The target was the DUF1476 domain-containing protein from Micavibrio aeruginosavorus.

Target sequence: MSNINDREKAFETKYALDQEVMFRIEARAAKLFGLWLAEQAGMSSEDASKYAAGVVSANLDEPGFEDVKRAVRPLIAEKSLPVTEHMMDTQIDHFMEIARVQITEEKK

Starting minibinder sequence: GEEEEEEEIEAAFFREMFSAEELPERFGKIIKRLERMTGKKISEEQKEELYEKAKEKYEKFKDVEEFINALIKLIAEYLRKIR

The two are predicted to dock like this:
């Protein structure tokens, strides 16, 4: 089982980000990941937004994405989505990089 | 335009997805996480002041993540001032 905290520490070191910015990046990435997964599930725009909001809320307790992954596994199973644990990690990394650019540009 | 229509749709669902009744719990989670990350503590009196500001922001946002982002900034700005 990959340790999300170890991935986040490596990300923080690579980009030398402060803790506030990191939390904001994670929240944004959780939204983007939730929207992507809702699209995989064939949700309407309305349902996708509602789903993504829940994924963002799941991210609030702890750093990393373990709570998020736990929250989305029911959807993957219920809809038989072709989304593996590796694909989730890959998409999370992808959206973390996108979110980093978005948030750091807003900060300026 | 299409952007205005999308914003209205998002605004219409914002309060359903993130009710005012849920705000204390989610605000508390953000506080707790930032306290843990910084090693600082926020007094109950100051949490109450920050919460009043959070309620003002709640009225202005149409997207849950953007609102959460704004709350993180608000609380982090306070945390930087007390040390």
């Amino acid at each position: 089982m990959s340790n999300i905290n170890d991935r986040e520490k490596a990300f923080e070191t690579k980009y030398a980000l402060d803790q506030e910015v990191m939390f904001r990046i994670e929240a944004r990435a959780a939204k983007l990941f939730g929207l992507w997964l809702a699209e995989q599930a064939g949700m309407s725009s309305e349902d996708a937004s509602k789903y993504a909001a829940g994924v963002v809320s799941a991210n609030l307790d702890e750093p990393g994405f373990e709570d998020v992954k736990r929250a989305v596994r029911p959807l993957i199973a219920e809809k038989s989505l072709p989304v593996t644990e590796h694909m989730m990690d890959t998409q999370i990394d992808h959206f973390m990089e996108i979110a980093r650019v978005q948030i750091t540009e807003e900060k300026k | 335009g299409e952007e205005e229509e999308e914003e209205e749709i998002e605004a219409a669902f914002f309060r359903e997805m993130f009710s005012a009744e849920e705000l204390p719990e989610r605000f508390g989670k953000i506080i707790k996480r930032l306290e843990r990350m910084t090693g600082k503590k926020i007094s109950e009196e100051q949490k109450e002041e920050l919460y009043e500001k959070a309620k003002e922001k709640y009225e202005k946002f149409k997207d849950v993540e953007e609102f959460i982002n704004a709350l993180i900034k608000l609380i982090a700005e306070y945390l930087r001032k007390i040390r």

Every structure and every verdict on binding below was computed, and none was measured.

## Mutant 1: E65L

Changing E to L at position 65, in helix 4 of the binder, was predicted to impair binding, so the starting design was kept. E65 had formed a salt bridge with target R28 while resting against R28, K31 and V56. Leucine lay against target A27, R28 and K31 but could not pair with a charge, and binder N69 also lost its hydrogen bond to target R24. This basic patch probably favored an acidic partner.

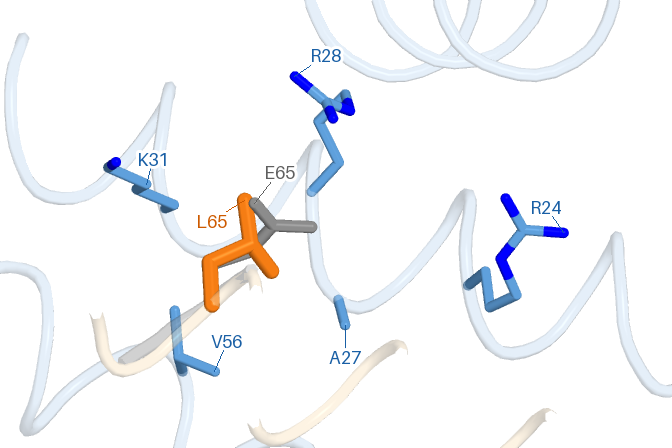
E65L near target R24, R28, K31 and V56, with the old side chain in gray, the new one in orange and target residues in blue. Only one of the repeated predictions is pictured each time, with dashes for its possible hydrogen bonds; the text follows the consensus of the predictions, so the two can differ.

## Mutant 2: R33Y

With R to Y at position 33, in helix 2, the mutant scored far below the starting design. R33 had made a salt bridge to target E26 and hydrogen bonds to the backbone of target N59 and E62. Tyrosine preserved the packing against target F23, E62 and P63, but its only polar link was a hydrogen bond to E26. Filling the space was apparently not enough without arginine's charge and backbone bonds.

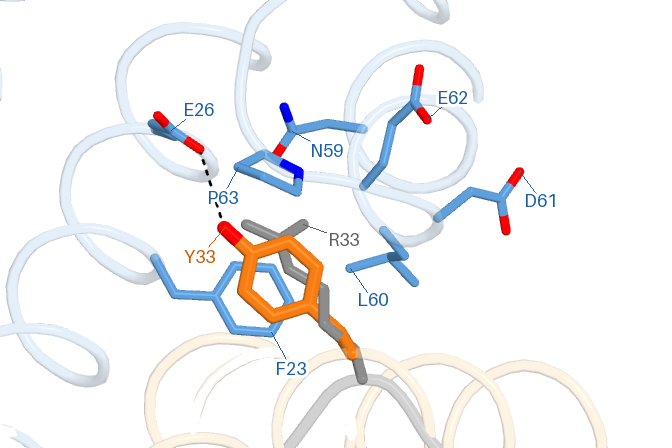
R33Y with target F23, E26, N59, E62 and P63.

## Mutant 3: D63Q and N69H

Two changes, D to Q at loop position 63 and N to H at position 69 in helix 4, left predicted binding about the same, and neither was kept. Q63 gave up the salt bridge to target K31, while H69 hydrogen-bonded to target E20 instead of R24. The binder shifted, losing helix 1 contacts with target E46 and K50 but gaining salt bridges from its own E10 to target R28 and K31. The gains may have offset the losses.

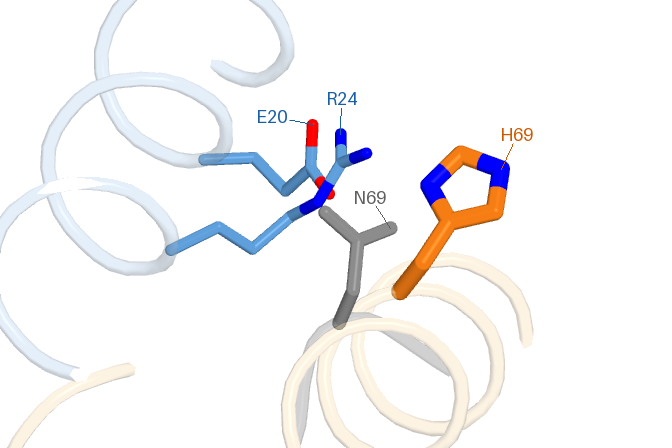
N69H with target E20 and R24, the old binder superimposed on the new pose.

## Mutant 4: I30Y

Replacing I with Y at position 30, in helix 2, gave a far poorer predicted binder than the starting design. I30 had rested against target F23. The mutant could not be placed reliably on the target, so its contacts were unknown. One plausible reading was that a large ring with a polar tip did not fit where the compact, nonpolar isoleucine had.

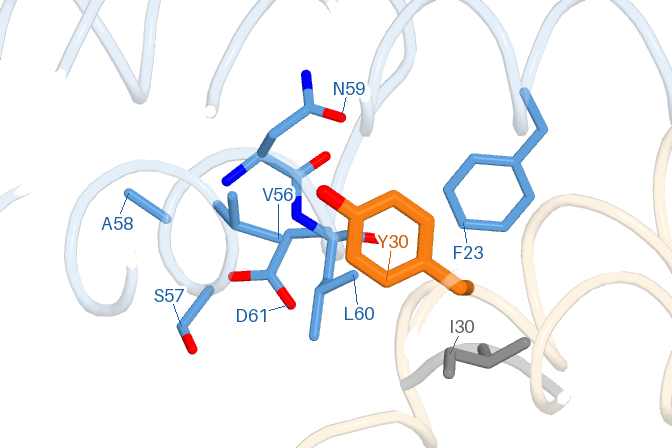
I30Y superimposed on the earlier design's pose, near target F23, V56, N59 and L60.

## Mutant 5: R33A

Predicted binding was greatly reduced by R to A at position 33. Alanine still touched target F23, but the salt bridge to target E26, the backbone hydrogen bonds and the packing against target E62 and P63 all disappeared. Binder R26 and I30 also lost contact with target L60 and F23, respectively. Since both a large and a small replacement had fared badly, arginine's particular chemistry seemed to matter.

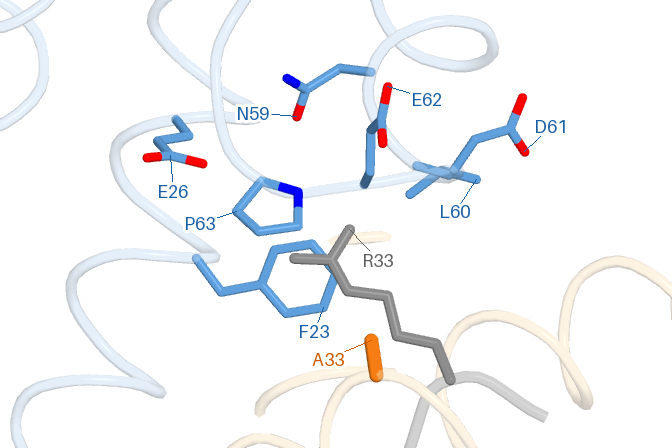
R33A with target F23, E26, N59, E62 and P63.

## Mutant 6: K29A and I30Y

Combining K to A at position 29 with I to Y at position 30 produced a mutant that scored far below the starting design. K29, in helix 2, had lain against target L60 and formed a salt bridge with D61, which alanine could not do. No dependable binding arrangement emerged. Because Y30 alone had already been very damaging, the cost of losing K29 could not be judged.

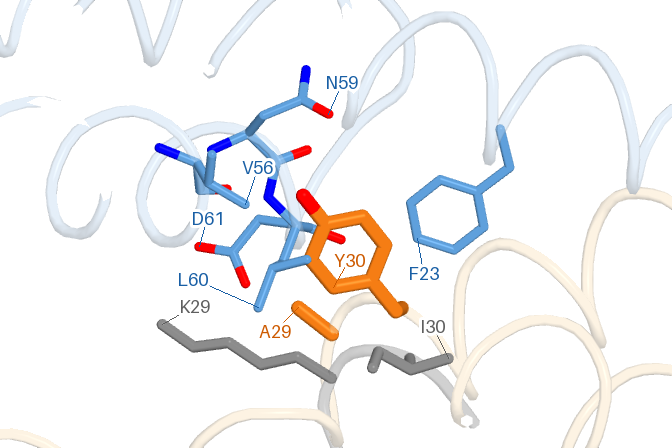
K29A and I30Y superimposed on the earlier design's pose, near target F23, L60 and D61.

## Mutant 7: N69Q

Changing N to Q at position 69 was predicted to improve binding, and this mutant became the best design so far. Like asparagine, glutamine leaned on target R24 and hydrogen-bonded to it, but it added a hydrogen bond to that residue's backbone. Binder I30 also gained contact with target L60. The extra methylene probably let the same amide group reach a further partner.

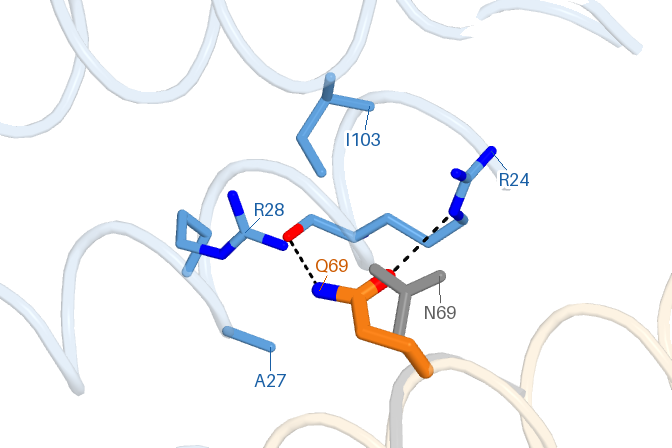
N69Q with target R24, A27, R28 and I103.

## Mutant 8: L34F

With L to F at position 34, in helix 2, predicted binding was essentially unchanged from the best design so far, and leucine stayed. Both side chains sat against target F23. The position seemed to accept either hydrophobic group, with no evident reward for pairing two aromatic rings.

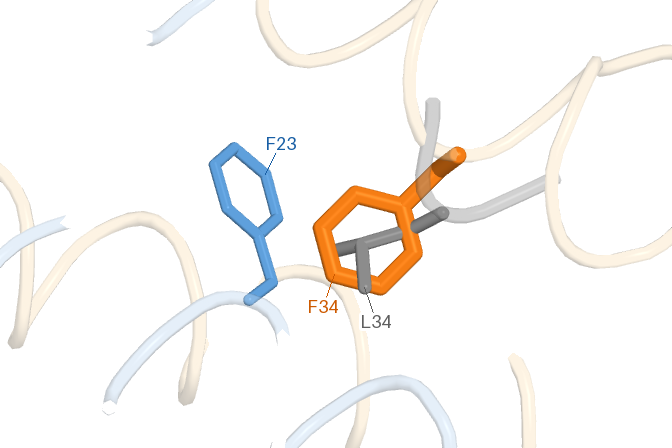
L34F beside target F23.

## Mutant 9: E10K

The charge reversal E to K at position 10, in helix 1, scored about level with the best design so far and was not kept. Neither side chain made a lasting contact with the target in this pose, which probably explained why the charge mattered so little.

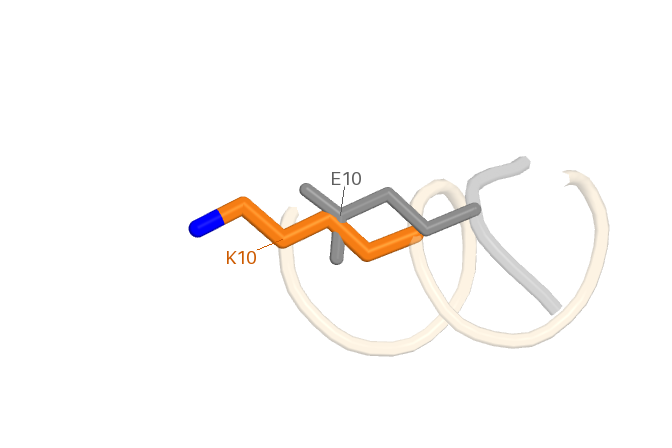
E10K, with no target residue near enough to be drawn.

## Mutant 10: M37G

Replacing M with G at position 37, in helix 2, gave a better predicted binder, and G37 joined Q69 in the best design so far. Methionine had rested against target Q19, whereas glycine only grazed it. No new contact appeared, and glycine usually destabilizes a helix, so neither the contacts nor the usual chemistry explained the gain.

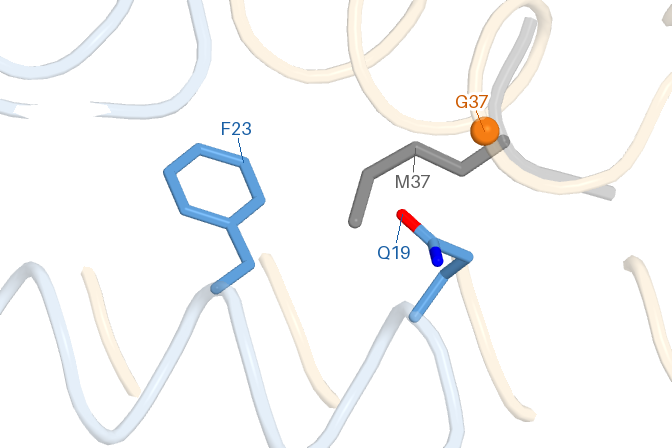
M37G with target Q19 and F23.

## Mutant 11: K29Y and I30W

Together, K to Y at position 29 and I to W at position 30 were predicted to impair binding severely. Y29 lost the salt bridge to target D61, and W30 left target F23, lying against L60 and hydrogen-bonding to its backbone. The binder moved and found other contacts, including a salt bridge from its R26 to target D61, but lost the one from its E16 to target K50. Bulk at position 30 was again a suspect, although the two changes were not separated.

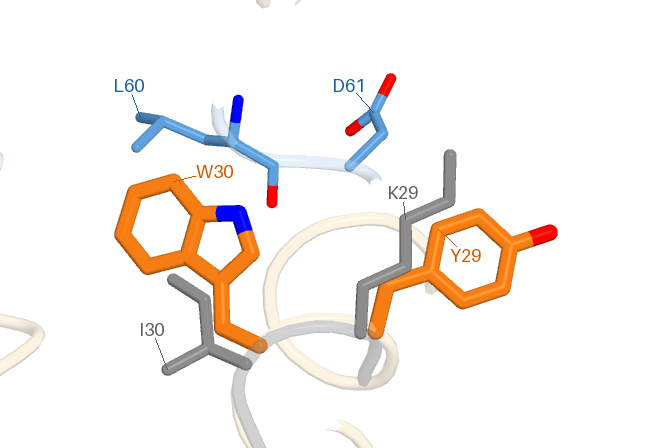
K29Y and I30W with target L60 and D61, the old binder superimposed on the new pose.

## Mutant 12: R33Y and Q69V

The mutant carrying R to Y at position 33 and Q to V at position 69 scored far below the best design so far. Its placement was too uncertain for contacts to be read. Tyrosine could not reproduce the salt bridge to target E26, nor could valine's side chain hydrogen-bond to target R24. Y33 had been very costly alone, so valine's share remained unknown.

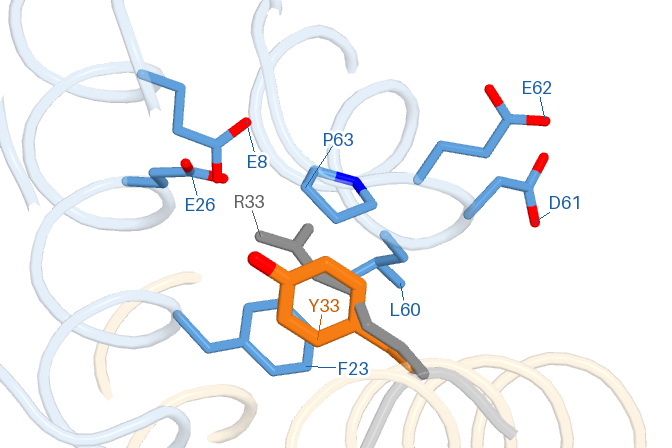
R33Y superimposed on the earlier design's pose, near target F23, E26, E62 and P63.

## Mutant 13: R26E

Predicted binding was reduced by R to E at position 26, in the binder's helix 2. Glutamate kept both the hydrogen bond to target S57 and the contact with L60. The losses lay in helix 1, where binder F13 left target E46 and S49, and binder E16 lost its salt bridge to target K50. A negative charge near the target's acidic D61 and E62 may have been unfavorable, but the local contacts did not account for the result.

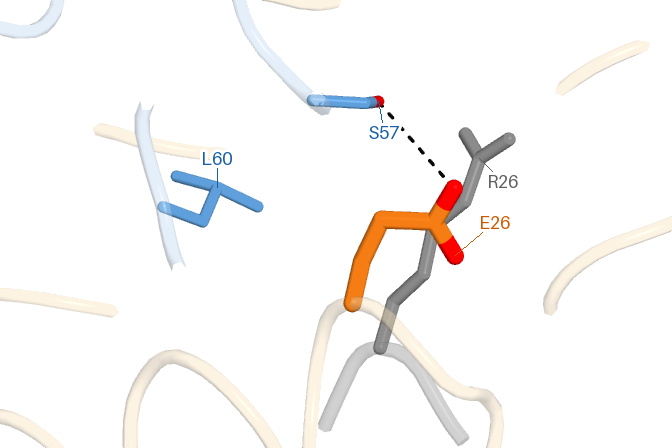
Binder change R26E with target S57 and L60.

## Mutant 14: A76Q

Changing A to Q at position 76, in helix 4, made a poorer predicted binder than the best design so far. Both residues touched target E20, and glutamine added no hydrogen bond. Elsewhere, binder L34 gained contact with target E20 while binder K29 lost contact with target L60. The longer side chain may have crowded a close approach, though the evidence was thin.

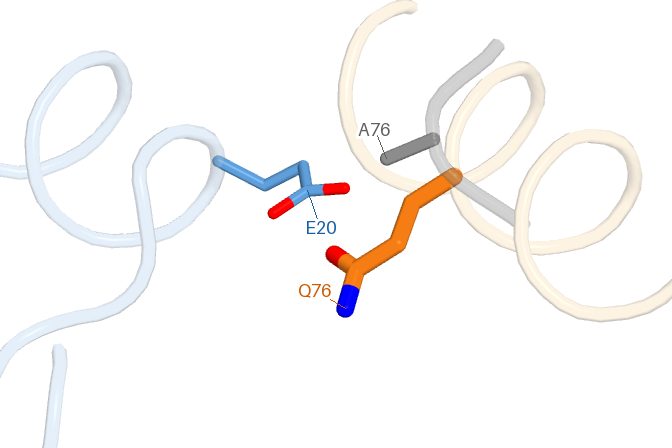
A76Q beside target E20.

## Mutant 15: F13I and K73M

With F to I at position 13, in helix 1, and K to M at position 73, in helix 4, predicted binding was improved, and both changes entered the best design so far. F13 had lain against target E46 and S49, whereas I13 met E46 and K50. K73 had held a positive charge close to target R24, and methionine kept that contact without the charge. Binder E16 also settled against target K50, and binder R36 gained a salt bridge to target E62. Relief of repulsion was a reasonable explanation, but neither change was tested alone, so the credit belonged to the pair.

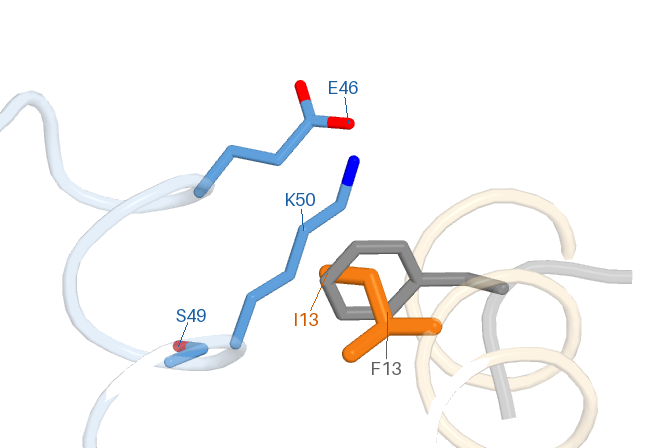
F13I with target E46, S49 and K50.

## Mutant 16: E65F

The mutant with E to F at position 65 scored below the best design so far. By this stage E65 formed salt bridges with both target R28 and K31. Phenylalanine traded them for packing against target K31, A52, A53 and V56. Nearby, binder D63 lost its salt bridge to target K31, V64 lost target A53, and I68 exchanged target L60 for V56. As with leucine, nonpolar contact apparently did not make up for lost charge pairing.

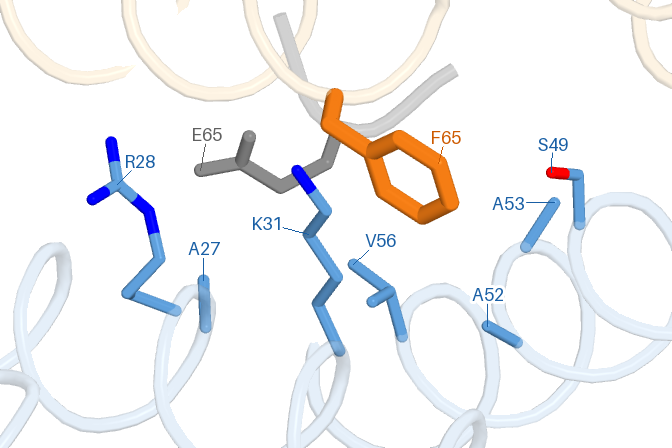
E65F with target R28, K31, A52, A53 and V56.

## Mutant 17: G1S and T38S

Changing G to S at position 1, the binder's N-terminus, and T to S at position 38, in helix 2, left predicted binding about the same, and neither change was kept. G1 had made no lasting target contact, T38 had only brushed target Q19, and neither serine engaged the target. The salt bridge from binder R36 to target E62 disappeared, suggesting that it contributed little.

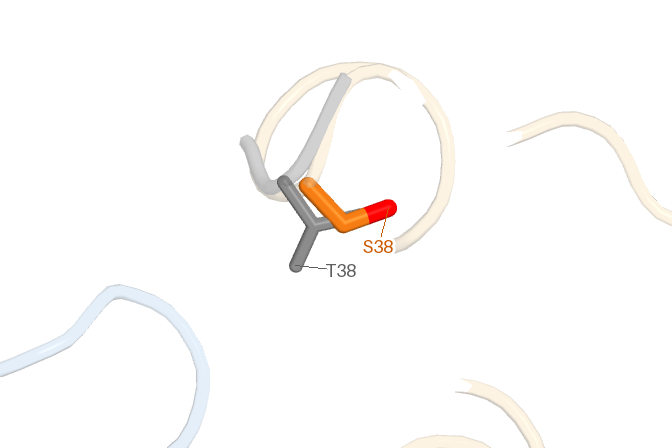
T38S, with no target residue near enough to be drawn.

## The final design

The best design overall was mutant 15, which carried F to I at position 13, M to G at position 37, N to Q at position 69 and K to M at position 73. It was a far better predicted binder than the starting design, and its interface was modelled with confidence.

Final sequence: GEEEEEEEIEAAIFREMFSAEELPERFGKIIKRLERGTGKKISEEQKEELYEKAKEKYEKFKDVEEFIQALIMLIAEYLRKIR

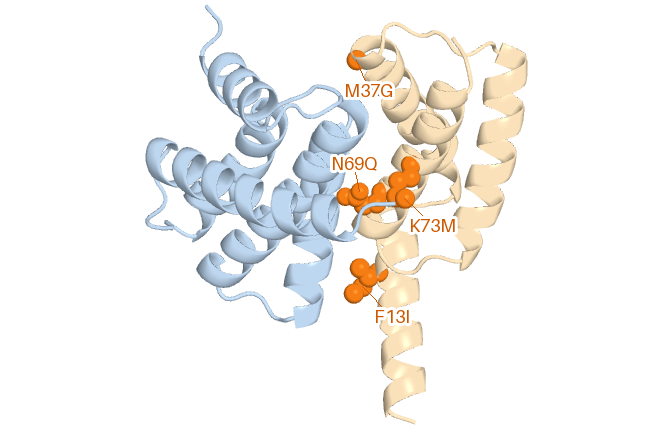
The whole final complex, with the target in pale blue, the binder in pale orange and the side chains that differ from the start as orange spheres.

## What the target wanted from a binder

The predictions favored an interface carried mainly by binder helices 2 and 4, with nonpolar I30, L34, I68 and I72 covering target F23 and L60. Position 30 did best with compact isoleucine, whereas position 34 accepted leucine or phenylalanine. Helix 1 added packing from I13 and M17 around target E46, K50 and A53, and a salt bridge from E16 to target K50.

Around this core, the predictions favored matched polar partners. The clearest was arginine at binder position 33, reaching target E26 and the backbone of N59 and E62. Position 65 suited an acid facing target R28 and K31, position 69 a glutamine long enough to reach the backbone of target R24, and position 26 arginine over glutamate. Small residues were preferred at positions 37 and 76, opposite target Q19 and E20. Neutral M73 beside target R24 was supported only together with I13.

The changes to avoid, by these predictions, were above all replacing R33 or putting a large aromatic residue at position 30, followed by trading the charge of E65 for hydrophobic contact, making position 26 acidic, or enlarging A76 to glutamine.